The site on this target, a Chryseobacterium group protein of the SMI1/KNR4 (SUKH-1) family, posed a problem of mixed chemistry. Leucines, an isoleucine and a proline lay among charged and polar groups, spread over helices and loops. Covering the greasy side chains can pay, but any polar group buried along the way loses its water and needs a new partner.

The target sequence was: MNIKEKLKQKSLQLKERNLFAKGASESEIENFETTLNIKLPLVLKAFYLLNNGGCFANNLFKTEELQNPEDLGSIIWNSNYFLSLEEIIEAYNFDGSFTLIDYQEQEKYTGKRLIPIMHTRGQENLVWDATEEHSTKILDAFHEFNADEWKVLYPSFEDLLETYIEEDGDFETIA

The starting design, a 64-residue helical minibinder, was: MFRRAVREAYFAYVRNNVELMREKGASPEEIREFVEEKAEALRDLGLDDIAEEFEEEFRDVLEA

Its first helix lay along the site, with further contacts from the second and third. Each trial mutated the best design so far, the incumbent, and was compared with it. All structures and effects came from comparing computed interfaces, and none was measured.

Trial 1 combined E8W and N16R in the binder's first helix. Glu8 had rested against target Ala21, while Asn16 had leaned on target Lys15 and hydrogen-bonded to the backbone of Lys15 and Asn18. Predicted affinity fell sharply, and the variant could not be placed on the target with confidence. A short amide suits backbone hydrogen bonding at close range, which a long arginine may have been unable to reproduce, but the bulky tryptophan could also have been responsible.

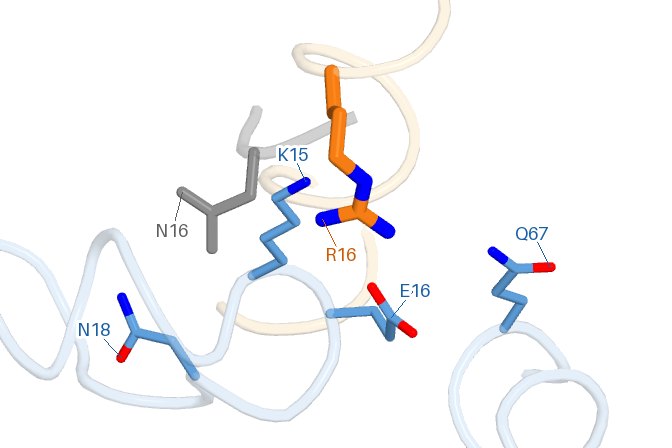
N16R is shown near target Lys15, Glu16, Asn18 and Gln67, with the old side chain in gray, the new one in orange and the target's residues in blue. In every panel, a dashed line is a polar contact in that particular model; a bond that most other predictions lack is treated as absent in the text.

Trial 2 made A9Q and Y13N. The binder's Ala9 had sat against target Leu19 and Leu72, and its Tyr13 against target Leu66 and Gln67. The pair came out far behind in the prediction, with no dependable binding position. Both mutations put polar amides beside leucines, which offer no side-chain hydrogen bonds, so either may have spoiled the nonpolar packing.

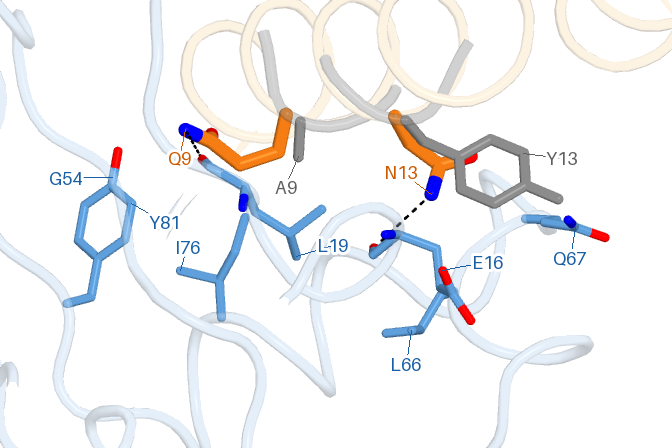
A9Q and Y13N are shown with target Glu16, Leu19, Leu66, Gln67, Ile76 and Tyr81.

In trial 3, the mutations were M1I and E8Q. Met1, at the binder's loop-like start, had touched target Ser97, and Glu8 had touched target Ala21. Predicted affinity fell. Ile1 lay against target Gly96 instead, and Gln8 only grazed Ala21. Elsewhere, binder Arg4 gained a salt bridge to target Glu90 and binder Ala5 reached target Phe98, so new contacts alone did not ensure improvement. The weaker touch at position 8 may have contributed.

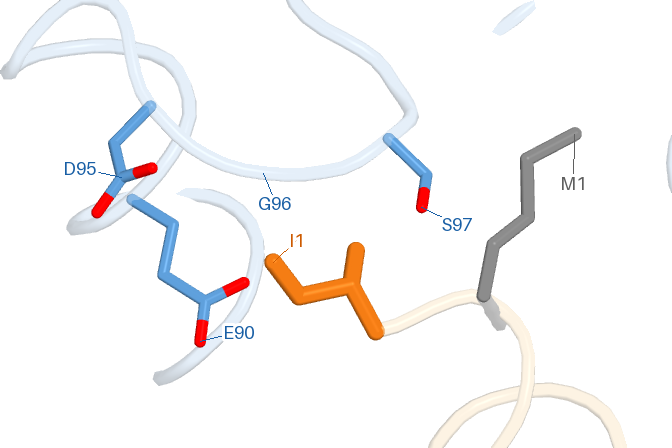
M1I is shown with target Glu90, Asp95, Gly96 and Ser97.

Trial 4 tested A12P alone, at a binder alanine that had nestled against target Leu19. The result was a large drop in predicted affinity, and the modelled placement became uncertain. Proline lacks the backbone NH needed for helical hydrogen bonding, and its ring crowds the preceding turn. It probably distorted the helix that supplied most of the interface.

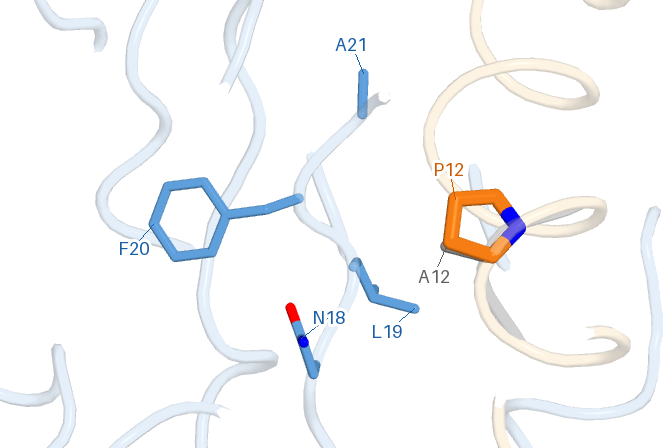
A12P, with the variant laid onto the earlier design's pose, is shown beside target Asn18, Leu19, Phe20 and Ala21.

Trial 5 paired E8D with Y13R, changing the binder residues that had met target Ala21 and target Leu66 and Gln67, respectively. This variant came out behind in the prediction. Asp8 still touched Ala21. Arg13 hydrogen-bonded to the backbone of target Lys15 and lay against target Glu16, Leu19 and Leu66, while target Gln67 exchanged its hydrogen bond with binder Lys38 for one with binder Asn17. The arginine may have been a poorer cover than an aromatic ring, although aspartate's weaker preference for helices could also have mattered.

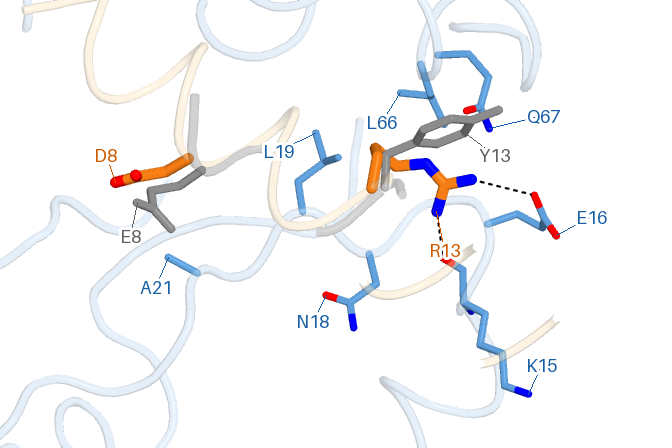
Y13R and E8D are shown with target Lys15, Glu16, Asn18, Leu19, Ala21, Leu66 and Gln67.

Trial 6 introduced A5L and E57T. Binder Ala5 had packed against target Tyr81, and Glu57, in the binder's third helix, had formed a salt bridge with target Lys22. Predicted affinity fell steeply, and no reliable arrangement of the complex emerged. Leucine may have been too large for the alanine's space, and threonine had no charge to offer the lysine. The two effects could not be separated.

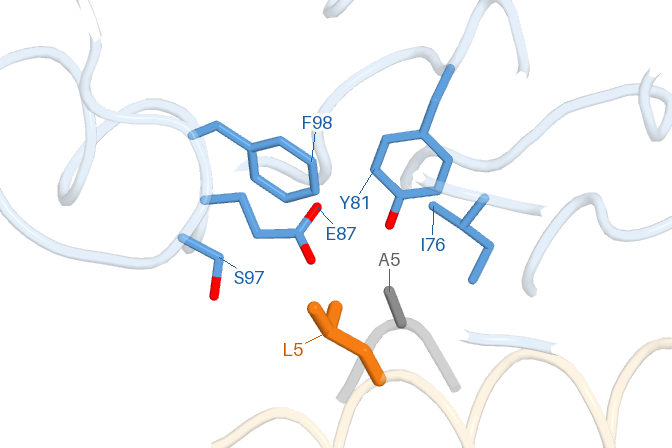
A5L is shown with target Ile76, Tyr81, Glu87, Ser97 and Phe98.

Trial 7 reversed a charge in the binder's second helix with K38E, where the lysine had hydrogen-bonded to target Gln67. The prediction put it behind the incumbent. Glu38 found no lasting partner, and the salt bridge between binder Glu23 and target Lys15 also disappeared. Lysine's reach and ability to donate hydrogen bonds probably suited Gln67 better than a shorter carboxylate did.

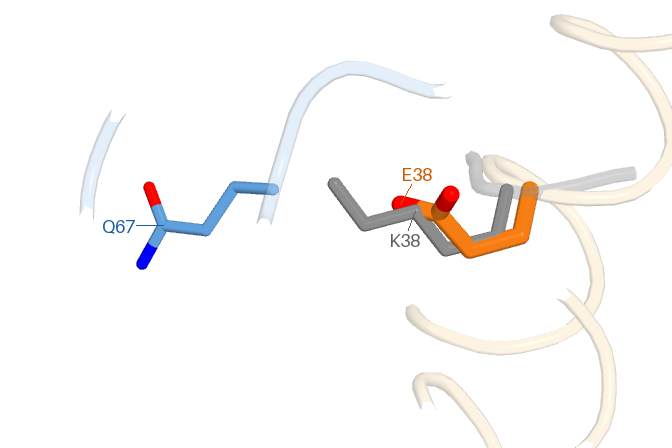
K38E is shown with target Gln67.

Trial 8 brought R4Y and R7K into the first helix. Binder Arg4 had only brushed target Asn52, Ser84, Glu86 and Glu87, and Arg7 had made no consistent contact. Predicted affinity rose, and the variant became the incumbent, carrying both mutations forward. Tyr4 hydrogen-bonded to the backbone of target Asn52 and packed against Ser84 and Glu87, while binder Ala5 gained contact with target Ile76. A rigid ring tipped with a hydroxyl can both cover surface and bond to it. Since Lys7 stayed clear of the target, tyrosine was the likelier contributor, though it was not tested alone.

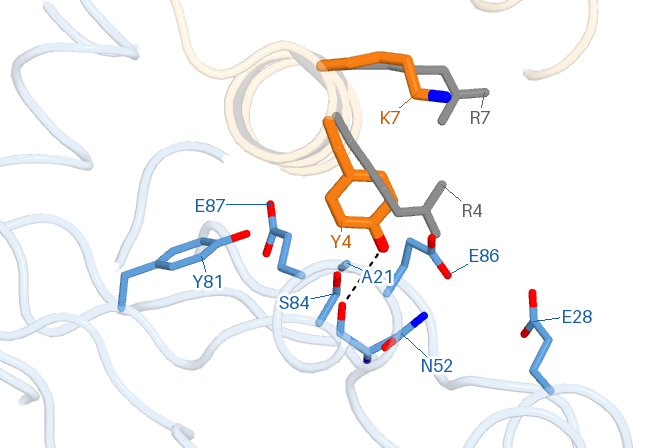
R4Y and R7K are shown with target Ala21, Asn52, Tyr81, Ser84, Glu86 and Glu87.

Trial 9 made D60E in the binder's third helix, where the aspartate had no regular contact with the target. Predicted affinity was essentially unchanged, and the incumbent stayed. Glu60 made no regular contact either, so an extra methylene with the same charge presumably had little to act on.

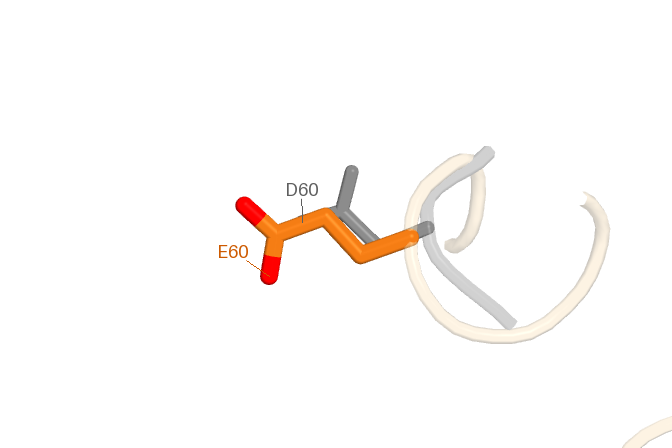
D60E is shown, with no target residue close enough to be drawn.

Trial 10 joined E8W to Y10F. Binder Glu8 had touched target Ala21, and binder Tyr10 had lain against target Pro69 and Leu72. The variant finished far behind in the prediction. Phe10 kept both contacts, Trp8 touched target Ala21 and Lys22, and the backbone of binder Ala5 gained a hydrogen bond to target Glu87. However, binder Tyr4 and Asn16 lost their bonds to the backbone of target Asn52 and Lys15, respectively. The large indole may have shifted the helix, which would fit trial 1, but a cost from removing Tyr10's hydroxyl remained possible.

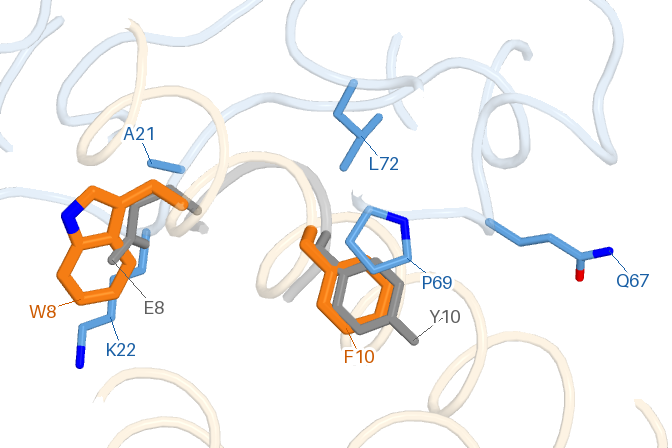
Y10F and E8W are shown with target Ala21, Lys22, Gln67, Pro69 and Leu72.

In trial 11, E8L and Y13W replaced the binder's glutamate beside target Ala21 and its tyrosine beside target Leu66 and Gln67. Predicted affinity dropped a long way. Leu8 kept the contact with Ala21, and Trp13 added target Leu19 to the tyrosine's partners. Further along the helix, Tyr4 left target Asn52 and Ser84 for Glu86, and Ala5 lost target Ile76. Because a helix moves largely as a unit, extra bulk in its middle may have unseated its end.

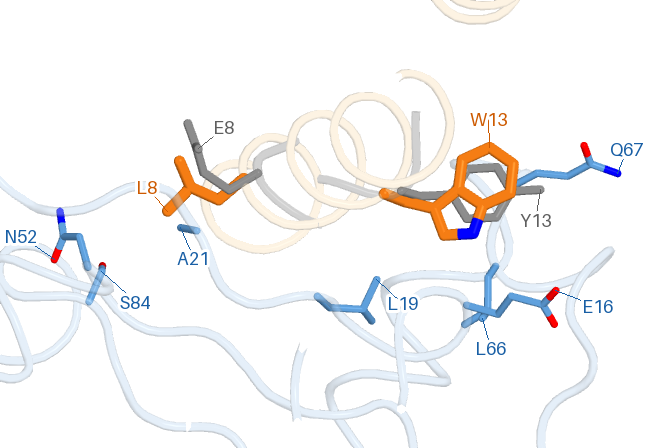
Y13W and E8L are shown with target Glu16, Leu19, Ala21, Asn52, Leu66, Gln67 and Ser84.

Trial 12 consisted of M1L and A39R, the latter in the binder's second helix. In the incumbent, neither old residue touched the target consistently. The variant came out ahead in the prediction, and both mutations passed into the new incumbent. Leu1 packed against target Ser97, Arg39 stayed off the target, and binder Tyr13 gained contact with target Glu16. Meanwhile, binder Glu19 and Glu23 lost salt bridges to target Lys15, and binder Leu20 lost contact with target Glu16. These contacts did not clearly explain the gain.

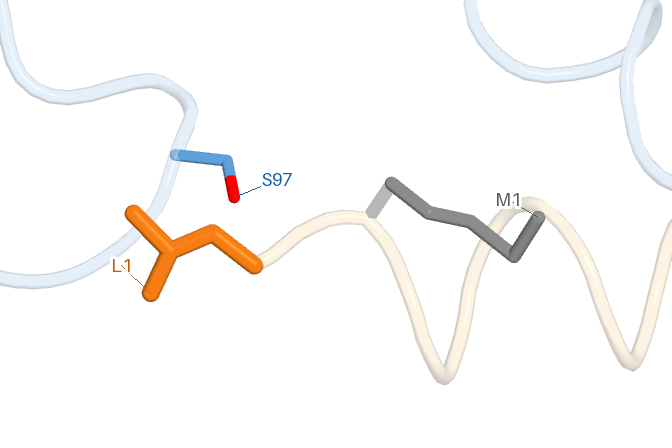
M1L is shown with target Ser97, with the old binder laid onto the new pose.

Trial 13 changed only one residue, N17H, where the binder's asparagine had just skimmed target Glu16. Predicted affinity rose, and His17 joined the incumbent. It both packed against Glu16 and hydrogen-bonded to it. The imidazole probably helped by reaching a little further and offering a donor on a flat ring. The gain came even though binder Arg15 now lay close to the like charge of target Lys22.

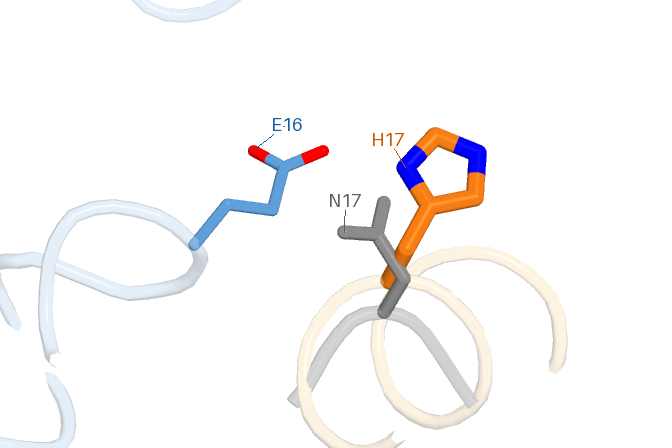
N17H is shown with target Glu16.

Trial 14 combined F2Y and Y13K. Binder Phe2 had no persistent contact in this incumbent, whereas Tyr13 had covered target Glu16, Leu66 and Gln67. A large fall in predicted affinity followed. Yet Tyr2 packed against target Gly73, Trp77, Ser97 and Phe98, and Lys13 formed a salt bridge with Glu16 and a hydrogen bond with Gln67 while still touching Leu66. Binder Asn16 lost its packing on target Lys15, but the contacts hardly accounted for so large a fall. Possibly the new polar bonds did not repay the loss of the ring and the cost of stripping water from a charge.

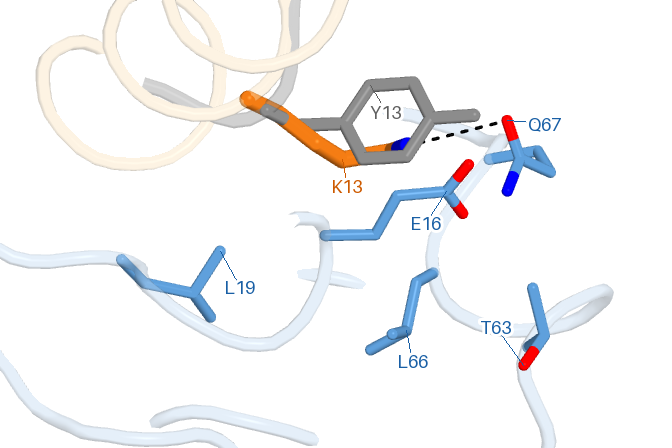
Y13K is shown with target Glu16, Leu19, Thr63, Leu66 and Gln67.

Trial 15 made Y4H and A9L. Binder Tyr4 had bonded to the backbone of target Asn52 and packed against Ser84, and binder Ala9 had fitted against target Leu19 and Leu72. The prediction left this variant far behind. His4 only grazed target Ser84, Glu86 and Glu87. Leu9 added target Ile76 to the alanine's contacts, but binder Asn16 lost its bond to the backbone of target Lys15. Histidine was probably too short to replace tyrosine, and leucine, like glutamine in trial 2, may have been too large for position 9.

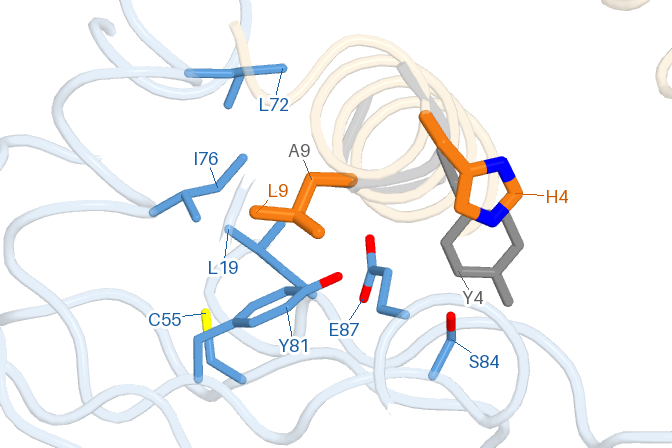
A9L and Y4H are shown with target Leu19, Leu72, Ile76, Tyr81, Ser84 and Glu87.

Trial 16 paired E8D with L42Y. Binder Glu8 had touched target Ala21, and Leu42, in the binder's second helix, had touched target Pro69. Predicted affinity fell. Both new residues kept those partners, and binder Val6 also reached Pro69, but Tyr4 lost target Asn52 and Ser84, and Ala5 lost target Ile76. Either substitution may have nudged the binder enough to loosen the start of the first helix.

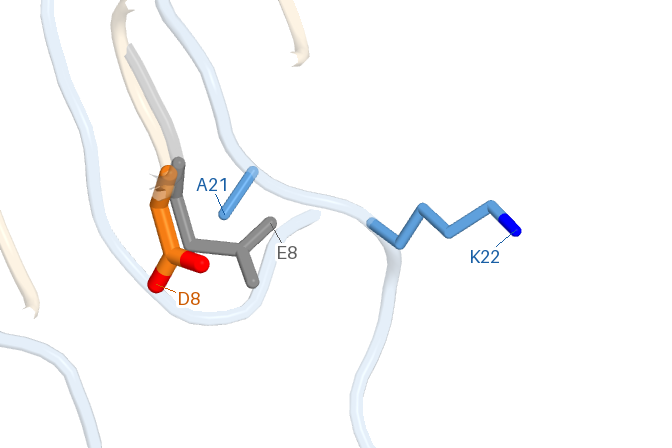
E8D is shown with target Ala21 and Lys22.

The best design overall was the incumbent from trial 13, carrying M1L, R4Y, R7K, N17H and A39R. It came out far ahead of the start in the prediction, and its interface was modelled with confidence.

Its sequence was: LFRYAVKEAYFAYVRNHVELMREKGASPEEIREFVEEKREALRDLGLDDIAEEFEEEFRDVLEA

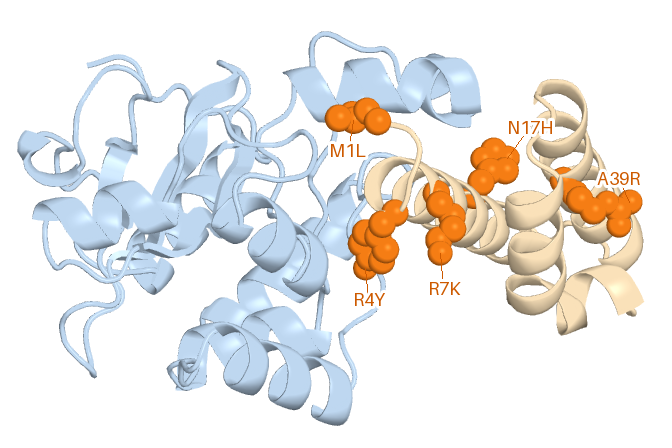
The whole final complex is shown with the target in pale blue, the binder in pale orange and the side chains that differ from the start as orange spheres.

The predictions favored a binder whose first helix lay close along the target. Small alanines at binder positions 5, 9 and 12 met target Ile76, Tyr81, Leu19 and Leu72. Around them, binder Val6, Tyr10, Tyr13, Leu42 and Leu45 supplied nonpolar or aromatic cover for target Leu66, Pro69 and Leu72. Well-placed hydrogen bonds flanked this center: binder Tyr4 to the backbone of target Asn52, binder Asn16 to the backbone of target Lys15 and Asn18, binder His17 to target Glu16, and binder Lys38 to target Gln67. Binder Glu57 added a salt bridge to target Lys22.

The clearest things to avoid, from single mutations, were proline at binder position 12 and glutamate at 38. Every variant that enlarged Ala5 or Ala9, or replaced Glu8 or Tyr13, also fell behind, though always alongside a second mutation. On the whole, the predictions favored preserving the close-fitting center and giving loosely engaged positions at its edges a ring able to both pack and hydrogen-bond.